We began with a nanobody modelled against a contact-dependent growth inhibition immunity protein from Providencia, with all three CDR loops resting on a patch of helices and loops.

The target sequence was: MITFRKLLTNSISTTEKHISPLDDWFYRIIDIPISNLSIEDICRAIRQKLFLETILPNARNILKDDPLAGEFYDGELIAAIASLSSDNIEQNIEIINEIKAILTSLDISEQSKDLQQDILKIMSY

The starting nanobody was: EVQLVESGGGLVQPGRSLTLSCAASGFDSPLAIMGWYRQAPGKQRELVAAIRLVKTYYADSVKGRFTISRDNAKNSIYLQMNSLRPEDTALYYCAITTGYSDLDVSVSEVDYWGQGTQVTVSS

The two are predicted to dock like this:
């Protein structure tokens, strides 16, 4: 089972001095199998651009089941993917194209304006 | 108190190599971006290389010649500088940035700086 700890090549220090809330989150989820991460955790990992080569296929699988997947609101996972930069997209173009294909089945005219903008941004990838 | 201490600078001939080290203390964040910046006389400080977890970034001017690495157990980063050129002459700074995921961090977004170590490349 793949975890963030297994994707790290070096040991993680446990000496804490100025740990941010983001570091607290990372330590909480570092040993959770990526396939078992919550939708919120996957969204956060995408926004933080963590191990996208492994995270985006899991996001694709969630979107296959529910294109409007989100923990706090419909389309939260789409919104996270819309935050990716050009370098992230270029390095993951095959999985991004699969996600674009999933999103073509949505009738975007029925979605909120924010979600429409996120979908259009992804379609321009 | 966060402290960044650089070492490994010196005077070298063109084509030679140096390894810079930066030890961080008072701060331990696995998601922090750590990086090397440099400032040549009369020039703006510029990003040279950065590392976060297993991802690295290099400025175009140093790709293929410089390698950044990180030892999380020692809370340290290193810059292996090969095939040094006179234009690599600069004061090299270690830096820490938190809260962001893009490795090409601008100077204005850096949270902590070291004092710098001088690298001089001349015959």
């Amino acid at each position: 089972m793949i975890t963030f700890r297994k994707l790290l090549t070096n040991s993680i220090s446990t000496t804490e001095k100025h740990i941010s809330p983001l570091d607290d989150w990372f330590y909480r989820i570092i040993d959770i199998p990526i396939s078992n991460l919550s939708i919120e955790d996957i969204c956060r990992a995408i926004r933080q651009k963590l191990f996208l080569e492994t995270i985006l296929p899991n996001a694709r699988n969630i979107l296959k089941d529910d294109p409007l997947a989100g923990e706090f609101y419909d389309g939260e996972l789409i919104a996270a993917i819309a935050s990716l930069s050009s370098d992230n997209i270029e390095q993951n173009i095959e999985i991004i194209n699969e996600i674009k294909a999933i999103l073509t089945s949505l009738d975007i005219s029925e979605q909120s304006k924010d979600l429409q903008q996120d979908i259009l941004k992804i379609m321009s990838y | 108190e966060v402290q960044l201490v650089e070492s490994g600078g010196g005077l070298v001939q063109p084509g030679r190599s140096l390894t810079l080290s930066c030890a961080a203390s008072g701060f331990d964040s696995p998601l922090a971006i750590m990086g090397w910046y440099r400032q040549a006389p009369g020039k703006q400080r510029e990003l040279v290389a950065a590392i976060r977890l297993v991802k690295t970034y290099y400025a175009d001017s140093v790709k293929g010649r410089f390698t950044i690495s990180r030892d999380n157990a020692k809370n340290s980063i290193y810059l292996q500088m090969n095939s040094l050129r006179p234009e690599d002459t600069a004061l090299y700074y270690c830096a820490i940035t938190t809260g962001y995921s893009d490795l090409d961090v601008s100077v204005s977004e850096v949270d902590y700086w070291g004092q710098g170590t001088q690298v001089t490349v001349s015959s």

Every structure, and every verdict on whether binding rose, fell or held, was computed rather than measured. Numbering ran sequentially along each chain, without an antibody scheme.

In the binder's CDR1, Ser29 and the backbone of Leu31 hydrogen-bonded to target Asp23. Pro30 lay against target Phe26 and Tyr27, and Leu31 against target Leu22, Phe26 and Leu50. In CDR2, Arg52 hydrogen-bonded to target Gln48, Leu53 and Val54 covered target Phe51, and Lys55 formed a salt bridge with target Glu53. From CDR3, Ser101 met target Gln48 and Lys49, while Asp102 paired with that lysine's charge. The backbone of framework Arg70 hydrogen-bonded to target Asn10. Each mutant was built on the best design so far, the incumbent.

With Pro30Gly in place, the target was predicted to be engaged worse than by the incumbent. Proline had offered its ring to target Phe26 and Tyr27, and the mutant could not be placed reliably. Glycine probably cost both that nonpolar surface and some loop stiffness, so proline stayed.

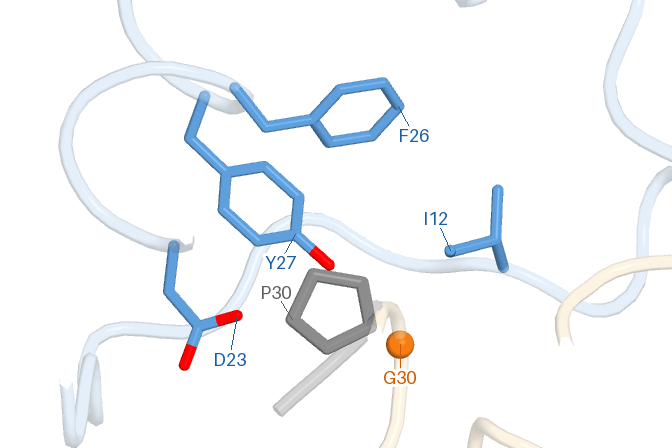
Pro30Gly is shown with the old side chain gray, the new residue orange, and target Ile12, Asp23, Phe26 and Tyr27 blue. The close-ups each come from a single predicted structure, whose polar contacts are dashed; some don't hold up in repeat predictions, and the text doesn't count them.

Relative to the incumbent, Leu31Pro with Ser101Asp greatly weakened the modelled association. Leucine had sat among target Leu22, Phe26 and Leu50, and serine had hydrogen-bonded to target Lys49. No trustworthy pose emerged. Proline's shorter reach and restricted backbone made it a plausible culprit, but the two swaps could not be separated, and both were dropped.

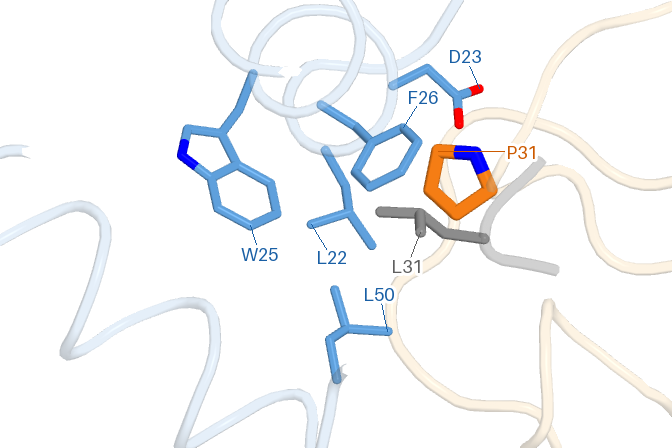
Leu31Pro is shown with target Leu22, Asp23, Trp25, Phe26 and Leu50.

Given Ser29Ala and Ser101Phe, predicted binding dropped. Each swap removed a hydroxyl that had hydrogen-bonded to the target, at Asp23 and Lys49 respectively, and phenylalanine added considerable bulk. Either could have mattered, but the new contacts were too uncertain to read. Neither swap was kept.

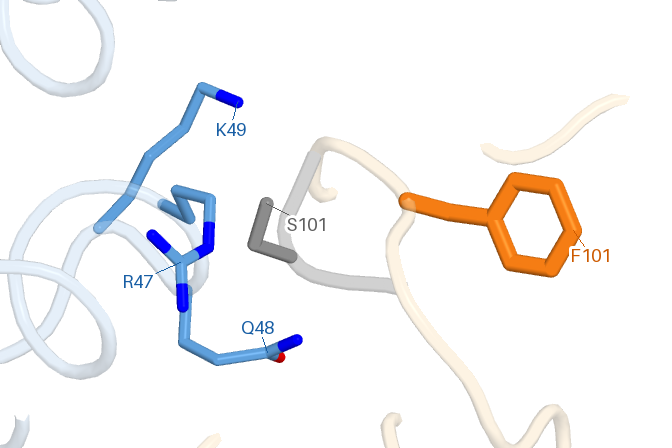
Ser101Phe, laid onto the earlier design's pose, is shown with target Arg47, Gln48 and Lys49.

With Gly26Asn, the modelled nanobody engaged the target about as well as the incumbent did. This CDR1 glycine had no regular partner, and asparagine only grazed target Lys17, apparently too lightly to matter. The incumbent stood.

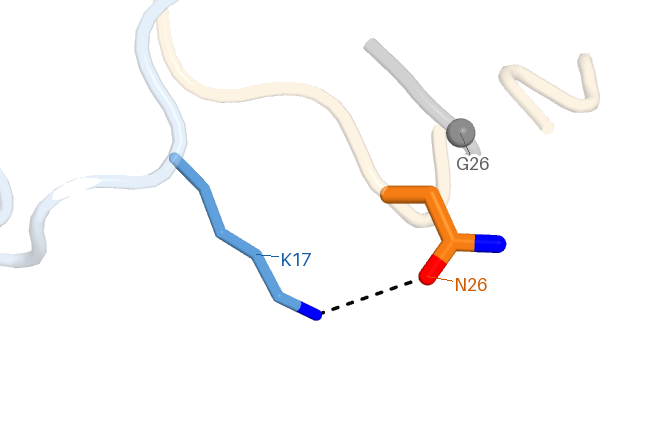
Gly26Asn is shown with target Lys17.

Gly99Ile left the predicted association essentially unaltered. Neither residue at this CDR3 position held a lasting contact, so the added hydrocarbon found no partner on the target. Binder Leu31 lost its backbone hydrogen bond to target Asp23 at no evident net cost. The swap was set aside.

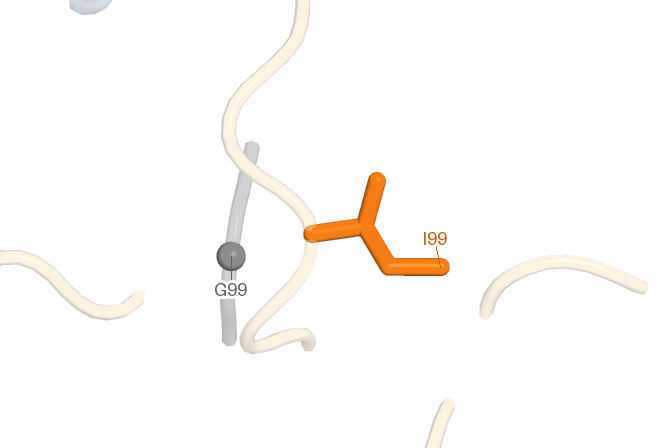
Gly99Ile is shown with no target residue near enough to draw.

Computed binding, given Gly26Ala, stayed roughly level. Alanine, like glycine, made no consistent contact, although binder Leu31 now also touched target Trp25. Position 26 seemed tolerant of both replacements, and glycine remained.

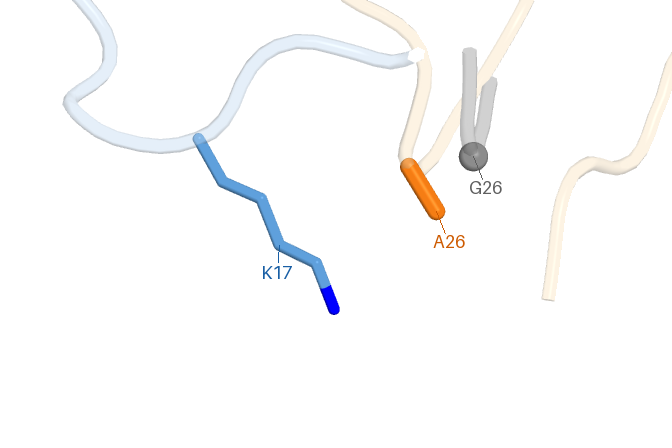
Gly26Ala is shown with target Lys17.

With Arg52Thr in place, predicted engagement was poorer than the incumbent's. Arginine had hydrogen-bonded to both the backbone and the side chain of target Gln48, whereas the mutant found no dependable placement. Threonine was presumably too short to replace that long hydrogen-bond donor, and arginine was retained.

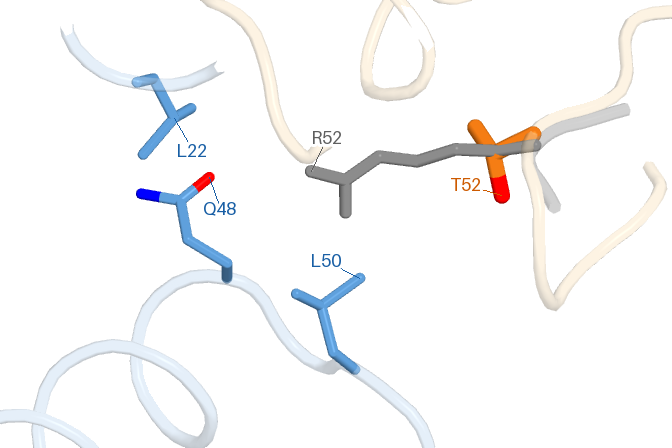
Arg52Thr is shown with target Leu22, Gln48 and Leu50.

Relative to the incumbent, Asp28Ser with Leu53Val made little difference to the computed association. Aspartate had skimmed target Ser13, Thr14, Glu16 and Ile19, while serine settled against Glu16. Valine kept leucine's contact with target Phe51, suggesting that a smaller aliphatic group could also cover that ring. The pair was not adopted.

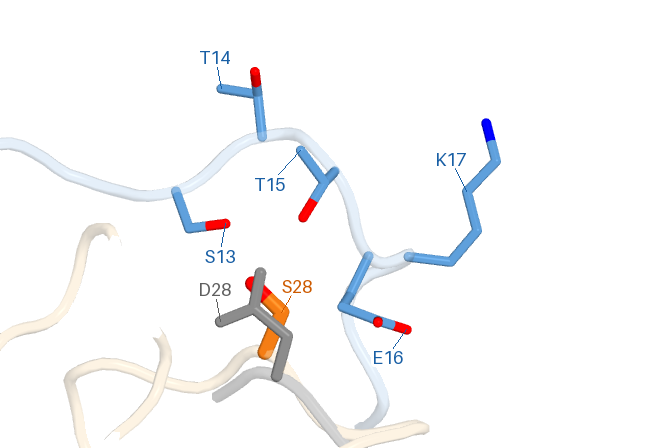
Asp28Ser is shown with target Ser13, Thr14, Thr15, Glu16 and Lys17.

Given Pro30Asn and Arg52Tyr, predicted binding fell steeply. One swap put a polar amide where proline had met target Phe26 and Tyr27, and the other removed the arginine that held target Gln48. The resulting pose was too doubtful to interpret. Disturbing two loops at once may have compounded the loss, and both swaps were discarded.

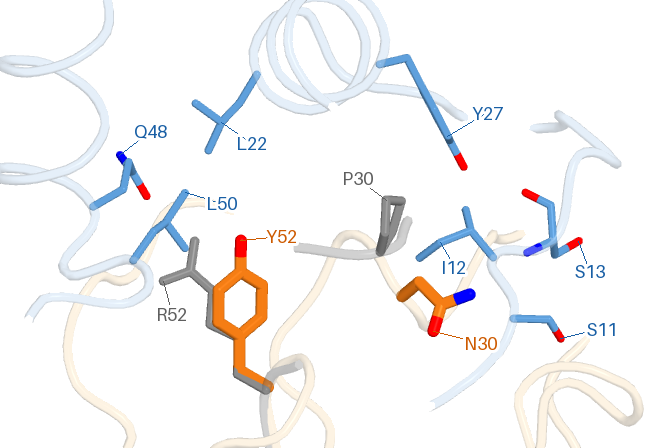
Pro30Asn and Arg52Tyr, laid onto the earlier design's pose, are shown with target Ser11, Ile12, Ser13, Leu22, Tyr27, Gln48 and Leu50.

With Asp28Val in place, predicted engagement improved. Aspartate's faint contacts disappeared, and valine made no persistent ones. Elsewhere, binder Val54 gained target Leu8, while binder Leu31 lost its backbone bond to target Asp23. These contacts did not clearly explain the gain. The serine mutant had also removed the negative charge, without net benefit, so valine may have influenced the loop's shape. This mutant became the incumbent.

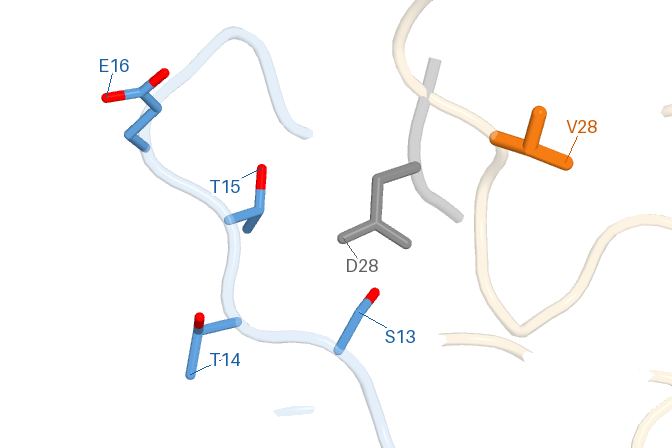
Asp28Val is shown with target Ser13, Thr14, Thr15 and Glu16.

Relative to that incumbent, Pro30Arg weakened the modelled association. Proline had rested on target Ile12, Phe26 and Tyr27, but arginine merely brushed target Ile12, Ser13, Asp23 and Tyr27. Binder Leu31 also lost target Leu50, and binder Lys55 lost its salt bridge. A long, charged side chain seemed ill suited to this largely nonpolar patch, and it was rejected.

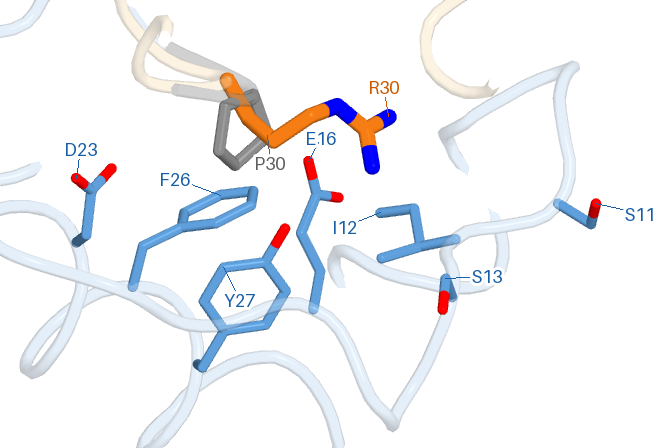
Pro30Arg is shown with target Ser11, Ile12, Ser13, Glu16, Asp23, Phe26 and Tyr27.

Computed binding, given Asp102Gln, dropped. Aspartate had lain against target Lys49, whereas glutamine made only glancing contact with target Lys49, Ser85 and Asn88. Binder Ser101 also lost its hydrogen bond to that lysine. The negative charge had probably helped hold the lysine near CDR3, and aspartate stayed.

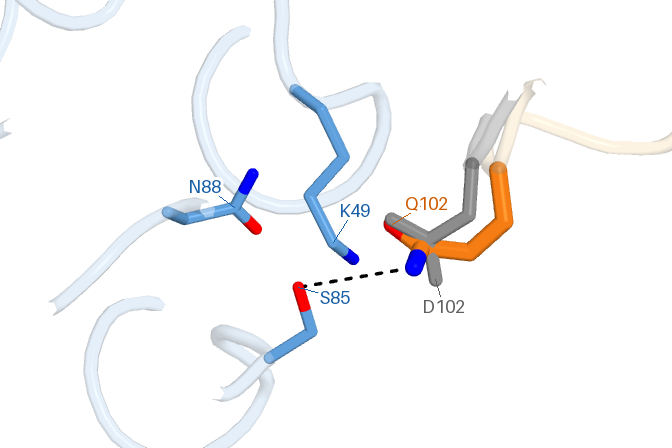
Asp102Gln is shown with target Lys49, Ser85 and Asn88.

With Ser101Thr and Ser106Gly, the nanobody was predicted to engage the target better than the incumbent did. Threonine preserved the contacts with target Gln48 and Lys49, including the hydrogen bond, although binder Asp102 no longer pressed against the lysine. Position 106 had no regular partner before or after. Threonine's extra methyl might have improved the fit, or glycine might have eased the loop. Both swaps were carried forward.

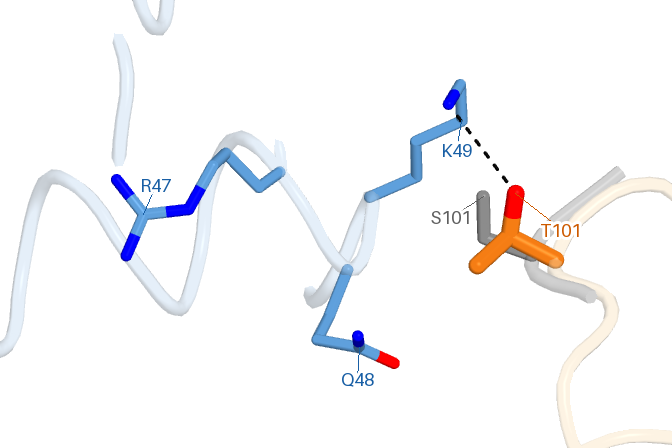
Ser101Thr is shown with target Arg47, Gln48 and Lys49.

Relative to the incumbent, Leu31Phe with the reversion Gly106Ser sharply weakened the computed association. Phenylalanine kept target Leu22, Phe26 and Leu50 and added Asp23, but binder Pro30 lost target Ile12, Phe26 and Tyr27. The larger ring may have pried its neighbor away. Serine found no lasting contact, though an indirect effect could not be excluded. Neither swap survived.

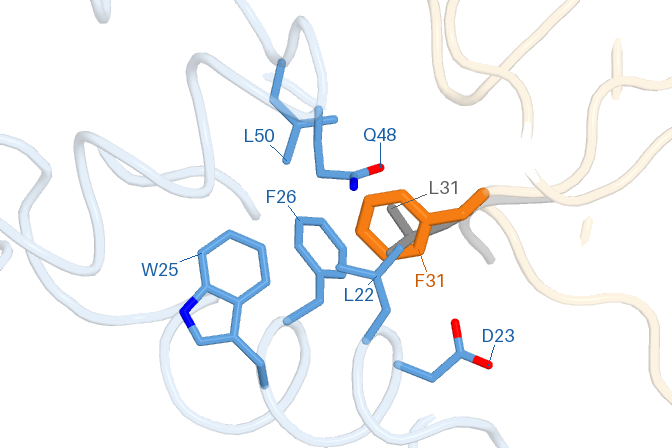
Leu31Phe is shown with target Leu22, Asp23, Trp25, Phe26, Gln48 and Leu50.

Given Phe27Gly and Pro30Ile, predicted binding rose. Glycine surrendered most of phenylalanine's contact with target Ile19. Isoleucine kept target Ile12, Phe26 and Tyr27 and added a backbone hydrogen bond to target Asp23, plausibly through the amide hydrogen that proline lacked. That offered a likely explanation, but glycine could also have helped the loop settle. The pair was adopted.

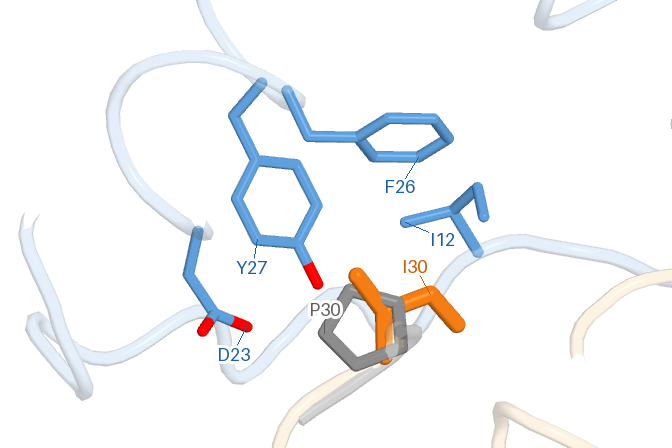
Pro30Ile is shown with target Ile12, Asp23, Phe26 and Tyr27.

That mutant was the best overall, carrying Phe27Gly, Asp28Val, Pro30Ile, Ser101Thr and Ser106Gly. It was predicted to bind far better than the starting nanobody, with moderate confidence in the modelled interface.

Its sequence was: EVQLVESGGGLVQPGRSLTLSCAASGGVSILAIMGWYRQAPGKQRELVAAIRLVKTYYADSVKGRFTISRDNAKNSIYLQMNSLRPEDTALYYCAITTGYTDLDVGVSEVDYWGQGTQVTVSS

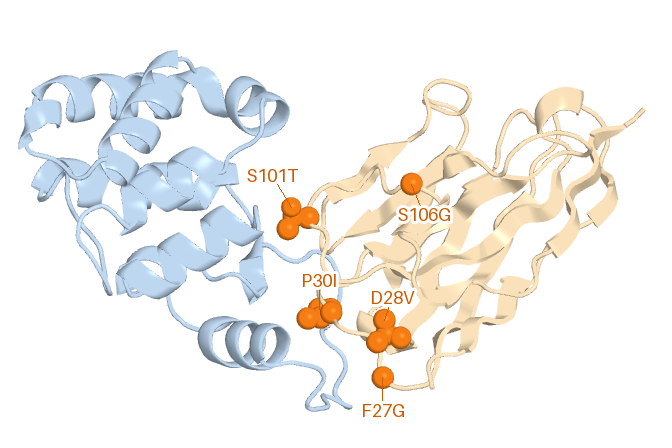
The final complex is shown with the target pale blue, the binder pale orange, and the side chains that differ from the start as orange spheres.

Overall, the predictions favored medium-sized aliphatic side chains on the target's nonpolar surface. Binder Ile30 and Leu31 surrounded target Phe26, while binder Leu53 and Val54 covered target Leu8 and Phe51. Around them, the favored designs kept a hydroxyl at binder position 29 for target Asp23, arginine at 52 for target Gln48, and a small hydroxyl side chain at 101 with an acid at 102 for target Lys49. Valine at binder position 28 was favored for unclear reasons, and the glycines at 27 and 106 only as parts of pairs.

On the binder, the predictions argued against glycine or arginine at 30, threonine at 52 and glutamine at 102. Paired swaps also cast doubt on alanine at 29, asparagine at 30, proline or phenylalanine at 31, tyrosine at 52, and aspartate or phenylalanine at 101. The side chains added at 26 and 99, which scarcely reached the target, brought no predicted gain.